Minibinder variants against a Streptomycetaceae RelE/ParE family toxin

The target is a type II toxin-antitoxin system RelE/ParE family toxin from Streptomycetaceae: MHVFLSDAAEEALAALRPDELDVVEKLVGRLAAHPRLGIPVPGGAVPGVDDYTAPSAPSAGGKRRVSLVYRVNDGAGAVFVTWIVAGP

The starting design is a minibinder of 92 residues: MSEETKEKVEKMSLEEQIKVVRELLDLFDEVEDALKKGKESPNAEKWAEYGDLIFYMRSVYLGDPYPPGISLRRFRRKTKKLLKKLEEELAQ

Co-folded model of the target and the binder:
């Protein structure tokens, strides 16, 4: 399955530290193989649209946790990463 | 990228490759809207199949690595660049 990014997610990736980018790129590769490895977002915020969240592995620097918010579209063979969240 | 995808592209004529790229670009607005909204698209299966072929063609003709992720805007732009390259190859 192919992983596509929103413009916001692509920009967030470009701002990551190399150690953070490394673990996030590995997570994106895992999503391509295992699209539903994340945790479903409870409560169905938009009818007919289900989001998942997936945290990255700890980075070597360990300063921030990075999580992906994404949707799975089986028909298009695609994972669409809508947001990348980095925080303390 | 599977060996199956590589074998499929290697069996295609240049004209067939160009047709695949043009058809994917024609579907792009429909499928992009569906991905952004989390909806089904009637042409999603074709787009998915052609996408596999195009990622391989990009590695061959543009030297682009198969990325772990790419924005839809960048994917469209790179696909248009691929089309230009294929058309140049056909003219030579």
């Amino acid at each position: 399955m192919h992983v596509f990014l929103s413009d916001a997610a692509e920009e967030a990736l470009a701002a990551l530290r190399p150690d953070e980018l490394d673990v996030v790129e590995k997570l994106v590769g895992r999503l391509a193989a295992h699209p539903r490895l994340g945790i479903p977002v409870p409560g169905g915020a938009v009818p007919g649209v289900d989001d998942y969240t997936a945290p990255s592995a700890p980075s070597a620097g360990g300063k921030r946790r990075v999580s992906l918010v994404y949707r799975v579209n089986d028909g298009a063979g695609a994972v669409f990463v809508t947001w990348i969240v980095a925080g303390p | 990228m599977s060996e199956e995808t590589k074998e499929k592209v290697e069996k295609m004529s240049l004209e067939e490759q160009i047709k695949v790229v043009r058809e994917l670009l024609d579907l792009f607005d429909e499928v992009e809207d569906a991905l952004k909204k989390g909806k089904e698209s009637p042409n999603a299966e074709k787009w998915a199949e052609y996408g596999d072929l195009i990622f391989y063609m990009r590695s061959v003709y543009l030297g682009d690595p198969y990325p772990p992720g790419i924005s839809l805007r960048r994917f469209r732009r790179k696909t248009k660049k691929l089309l230009k390259k294929l058309e140049e190859e056909l003219a030579q």

The site centres on the target's first strand, H2 to L5, and the strand residues R71, N73, A78 and F80, with D7, E10, G75 and A76 in nearby helices. In the starting design, binder helix 2 meets target R71, N73 and F80, while helix 3 covers target H2, F4, G75 and A76. The following binder loop pairs with the backbone of the target's first strand and leads into helix 4, which reaches target F4, D7 and E10.

All structures and binding effects described here come from computation and have yet to be confirmed by experiment. Each mutant is made from the best design so far, the incumbent, and compared with it.

F55S is predicted to be harmless. In binder helix 3, F55 rests against target H2 and F4, whereas serine makes no lasting contact, and binder D52 also stops packing against target H2. The ring appears dispensable despite touching the central strand. With no gain, the starting design remains the incumbent.

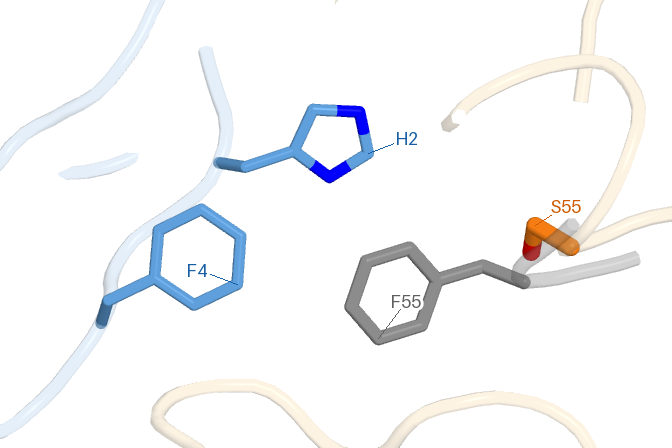
F55S beside target H2 and F4, with the old side chain in gray, the new one in orange and target residues in blue. In every panel, a dashed line is a polar contact in that particular model; the discussion ignores those that don't recur across predictions.

With E40N, predicted binding is stronger. The glutamate, in the loop after binder helix 2, has no steady partner, while asparagine hydrogen bonds to the backbone of target P47. Binder E45 loses its backbone bond to target G75, and binder D52 its packing against target H2. The benefit may come from the new bond, the removal of a negative charge, or both. E40N is carried forward.

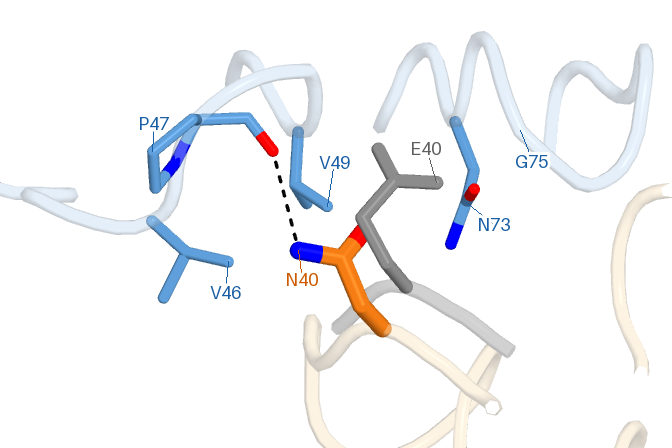
E40N with target V46, P47, V49, N73 and G75.

L72D is predicted to be severely damaging. At the start of binder helix 4, leucine lies against target F4 and F80 and shares a backbone hydrogen bond with target L5. The aspartate mutant cannot be placed reliably on the target, so its contacts are unknown. A charged group is probably a poor match for this aromatic patch, where it would have to shed water.

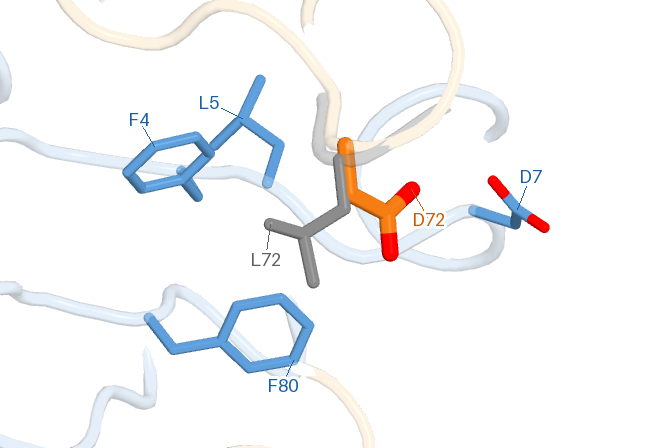
L72D with target F4, L5, D7 and F80.

A48I comes out far behind in the prediction. This helix 3 position touches target A76 with either side chain, but the mutant loses the bond from binder N40 to target P47 and the contact of binder A44 with target G75. Isoleucine branches right next to the backbone, which may disturb how the helix sits on the target.

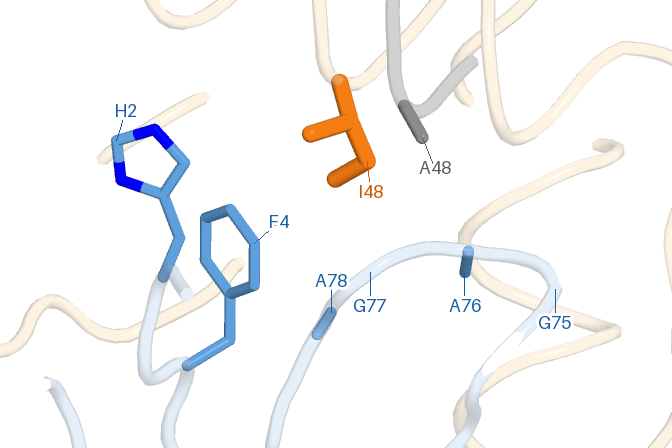
A48I with target H2, F4 and G75 to A78.

The modelled interface deteriorates sharply with I70F. In the binder loop before helix 4, I70 forms backbone hydrogen bonds with target V3 and L5 and leans on target F4. Phenylalanine keeps the L5 and F4 contacts but loses the V3 bond. Binder F55 also leaves target F4, and binder S71 leaves target L5, although binder E45 regains its bond to target G75. The ring seems to fit poorly beside the paired strand.

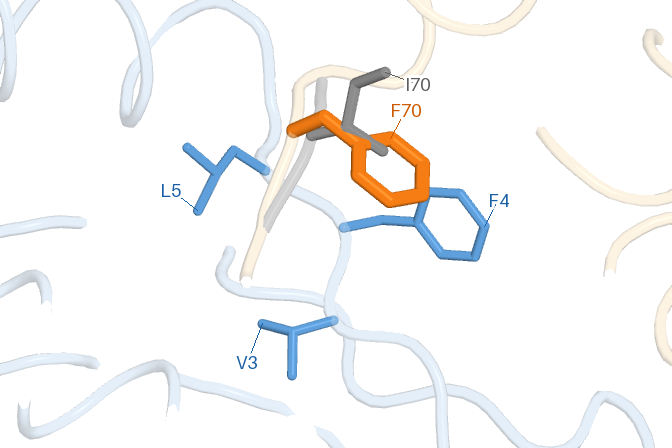
I70F with target V3, F4 and L5.

W47Y is predicted to be harmful. Both rings reach from binder helix 3 to target F4, and the mutant even recovers the backbone bond between binder E45 and target G75. The contacts alone do not explain the loss, though tryptophan's larger, less polar ring may cover the phenylalanine better.

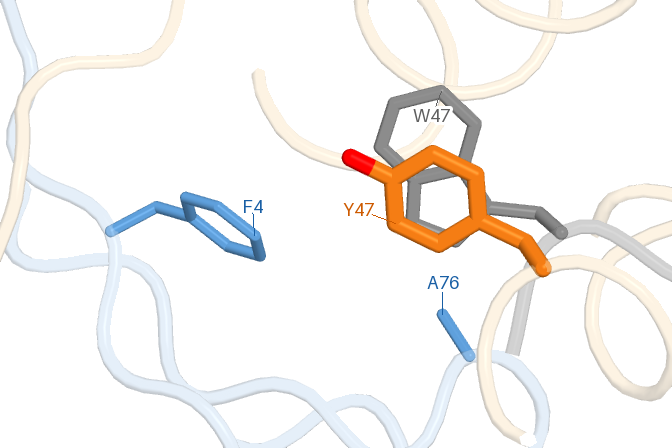
W47Y with target F4 and A76.

R74K leaves predicted binding about the same. The arginine in binder helix 4 lies along target E10 and forms a salt bridge with it, while lysine only grazes that residue. This particular ion pair apparently adds little, as is common for salt bridges exposed to water. The incumbent keeps R74.

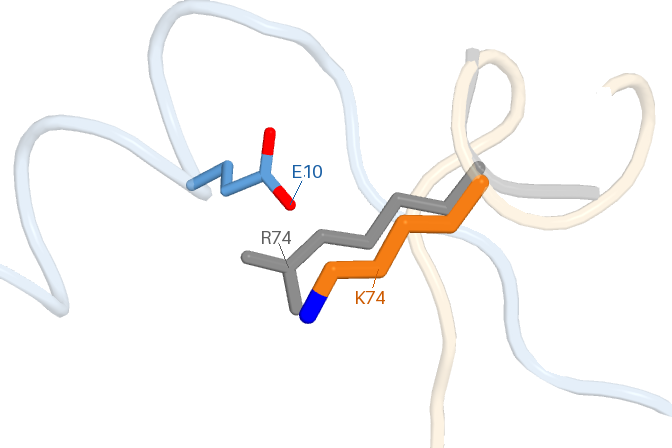
R74K with target E10.

A48K is predicted to be tolerated, without a gain that would displace the incumbent. Lysine retains alanine's contact with target A76 and extends to target G77. Set beside A48I, this suggests that size alone is not the difficulty in this part of helix 3, since a flexible, unbranched chain finds room.

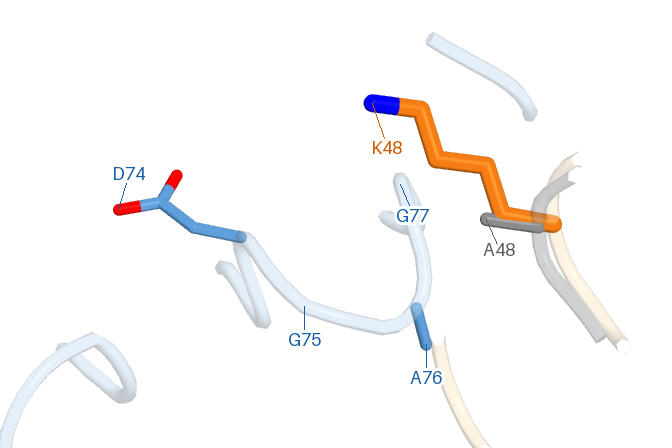
A48K with target D74, G75, A76 and G77.

Predicted binding is weaker with N40P. Proline cannot donate the hydrogen bond that asparagine makes to the backbone of target P47, and it only brushes target V46 and V49. The missing bond may matter, but so may the restriction that proline's ring places on the shape of the binder loop.

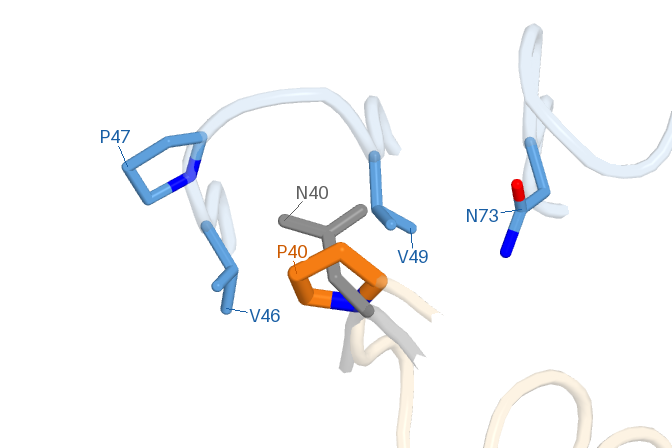
N40P with target V46, P47, V49 and N73.

A48V comes out behind in the prediction, though by less than A48I. Valine still touches target A76, so no lost contact accounts for the result. Valine and isoleucine both branch at the beta carbon, while alanine and lysine do not and are better helix formers. Branching close to the helix backbone is therefore the likely liability.

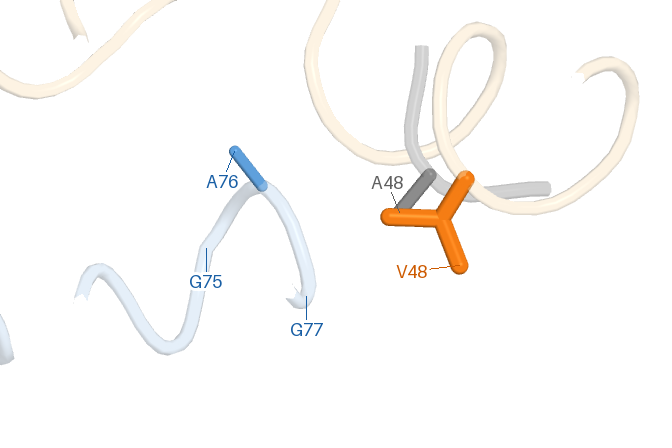
A48V with target G75, A76 and G77.

N40Q is predicted to be harmless. Glutamine gives up the hydrogen bond to target P47 and makes only glancing contact along target V46 to V49. That bond thus seems unnecessary. A reading that fits all the variants is that this binder loop prefers a neutral amide to either a negative charge or a rigid proline. N40 stays.

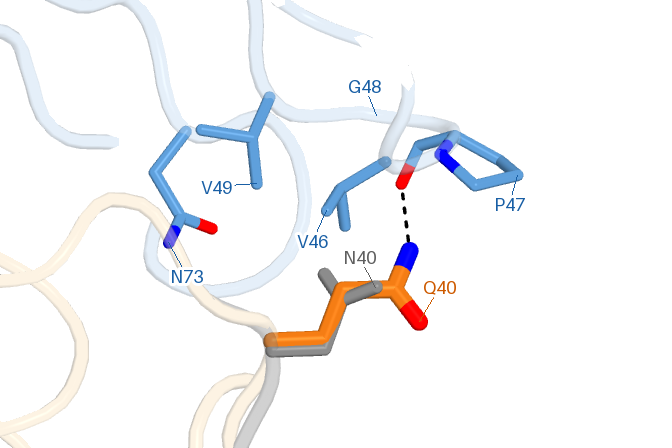
N40Q with target V46 to V49 and N73.

With S71K, the modelled interface deteriorates. Serine, just before binder helix 4, sits against target L5 and E10 and hydrogen bonds to E10. Lysine still touches E10 but loses both the bond and the L5 contact, while binder E45 regains its bond to target G75. No salt bridge appears despite the opposite charges, suggesting that a short polar side chain fits this spot better.

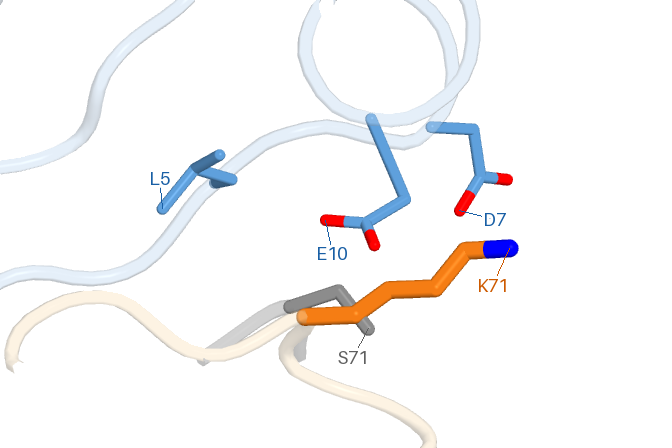
S71K with target L5, D7 and E10.

G38Y is predicted to be damaging. Glycine, in the loop after binder helix 2, only skims the target, whereas tyrosine lies against target V49, D51 and R71 and hydrogen bonds to D51 and R71. The bond from binder E45 to target G75 returns, but binder Y66 loses its bond to target H2. The added contacts may come at the cost of straining the loop or shifting the binder.

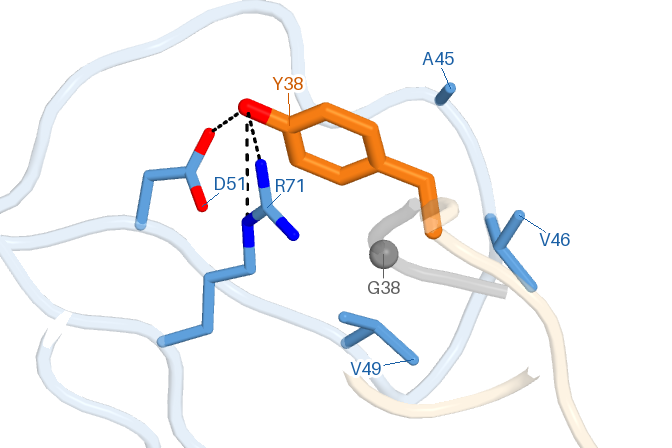
G38Y with target A45, V46, V49, D51 and R71.

P67K comes out ahead in the prediction. Proline, in the binder loop before helix 4, has no steady contact, and lysine only just reaches target E25. The clearer changes are in the backbone, where binder G69 gains a hydrogen bond with target V3 and binder E45 with target G75. Replacing proline plausibly frees the loop to pair more fully with the target strand. The incumbent is now E40N+P67K.

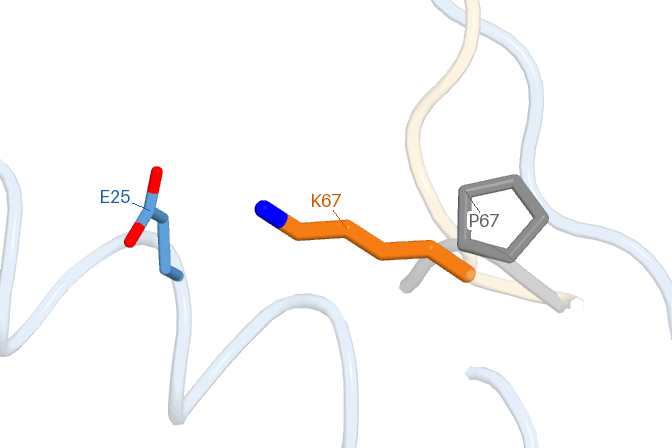
P67K with target E25.

G51S is predicted to be helpful. Glycine and serine alike make only faint contact with target H2 from binder helix 3. Elsewhere, binder W47 gains contact with target A76 and binder P68 with target G29, while binder E45 loses its bond to target G75. The effect looks indirect, perhaps a steadier or slightly reseated helix once the flexible glycine is gone. The incumbent becomes E40N+G51S+P67K.

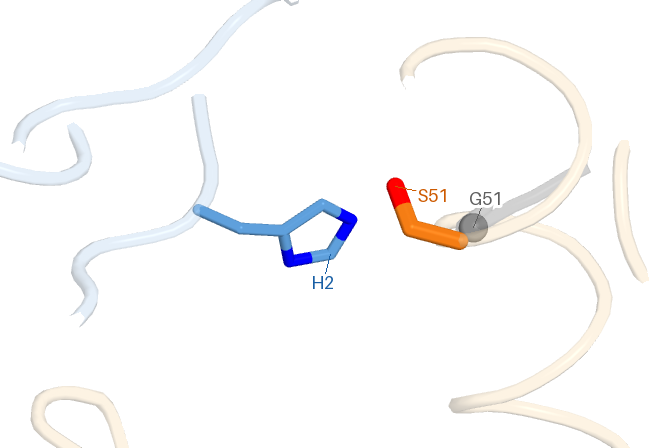
G51S with target H2.

I70F, now made on this incumbent, gives weaker predicted binding, though the drop is smaller than before. The backbone bonds to target V3 and L5 survive, but the side chain no longer rests on target F4. Binder S71 again loses target L5, and binder P68 trades target G29 for V3. In both backgrounds, isoleucine appears to suit the packing around this loop better.

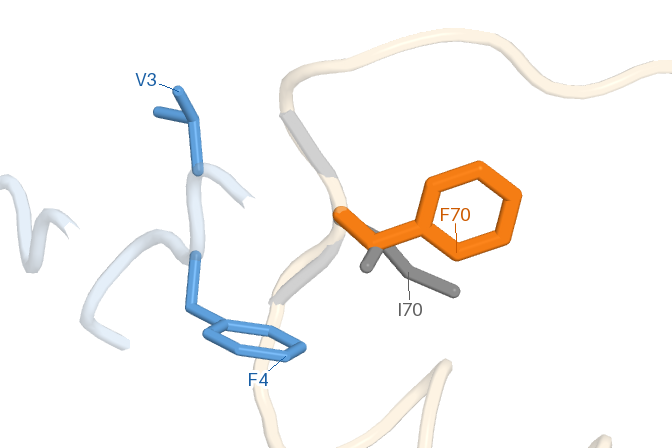
I70F with target V3 and F4.

K37N makes no appreciable difference in the prediction and is not kept. At the end of binder helix 2, lysine and asparagine each have only marginal contact with target R71. Removing a positive charge near that arginine seems to matter little when the contact is so light.

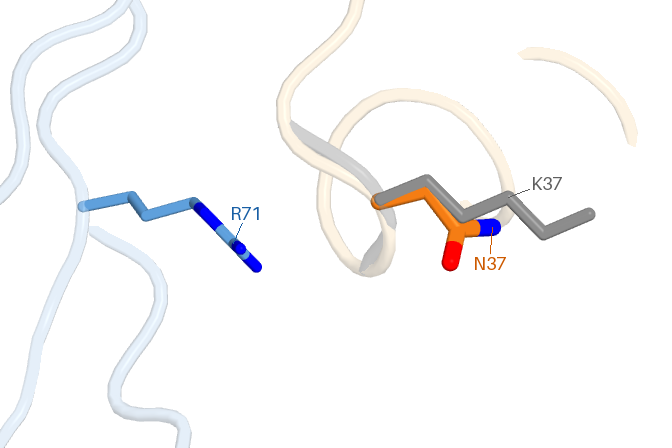
K37N with target R71.

K36Q is predicted to be tolerated, and the incumbent stands. Either residue in binder helix 2 hydrogen bonds through its backbone to target R71 and lies against target F80. Neither interaction calls for a charge, and glutamine's methylene groups can probably stand in for those of lysine.

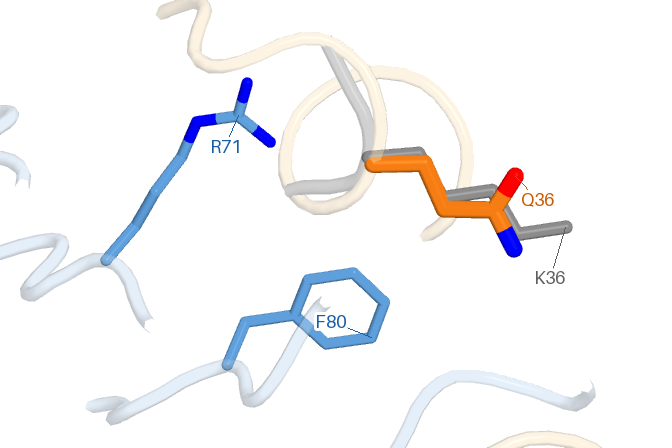
K36Q with target R71 and F80.

E45L comes out level in the prediction and is not carried forward. Glutamate and leucine in binder helix 3 both just skirt target G75, so the side chain seems unimportant. The backbone bond between these positions has come and gone in both favored and disfavored mutants, which makes it a poor guide.

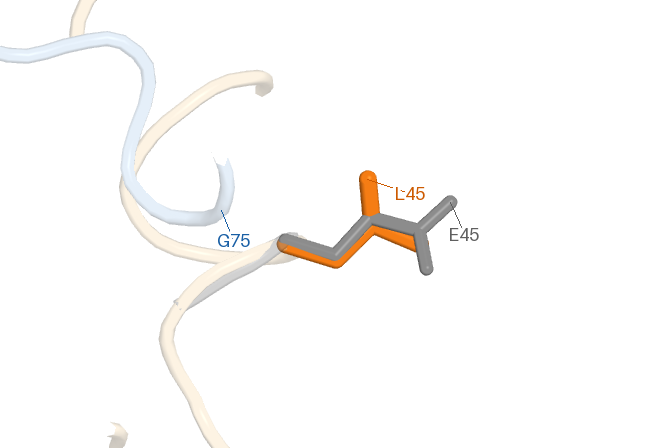
E45L with target G75.

The best design overall is E40N+G51S+P67K, with a confidently modelled interface and far stronger predicted binding than the start: MSEETKEKVEKMSLEEQIKVVRELLDLFDEVEDALKKGKNSPNAEKWAEYSDLIFYMRSVYLGDPYKPGISLRRFRRKTKKLLKKLEEELAQ

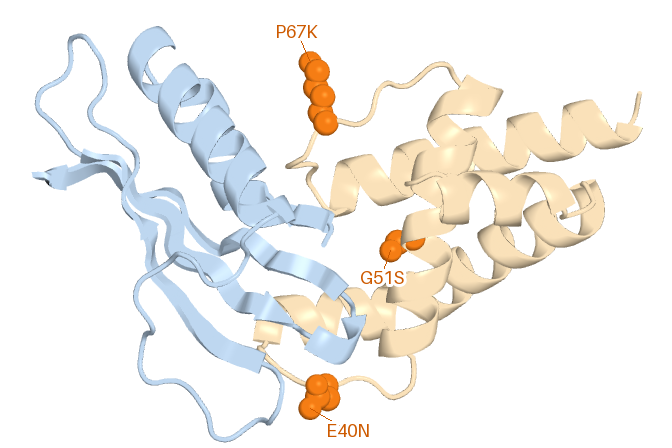
The whole final complex, with the target in pale blue, the binder in pale orange and the side chains changed by E40N+G51S+P67K as orange spheres.

The predictions favor a binder that pairs its backbone with the target's first strand and covers target F4 and F80 with well-fitted hydrophobic side chains. Binder G69, I70 and L72 supply the pairing with target V3 and L5, and binder L72, I70 and W47 are the hydrophobic residues most sensitive to the changes tried. Around this core, the binder does best in the models with serine at 71 to bond with target E10, a neutral amide at 40, lysine in place of proline at 67, serine in place of glycine at 51, and an unbranched residue at 48.

The predictions disfavor aspartate at binder position 72, phenylalanine at 70 and beta-branching at 48, and also tyrosine at 38 or 47, proline at 40 and lysine at 71. Binder positions 36, 37, 45, 55 and 74 each accept the substitution tried and appear to offer the most freedom. Extra contacts at the rim do not guarantee stronger predicted binding, so any change there is best judged together with its effect on the central strand.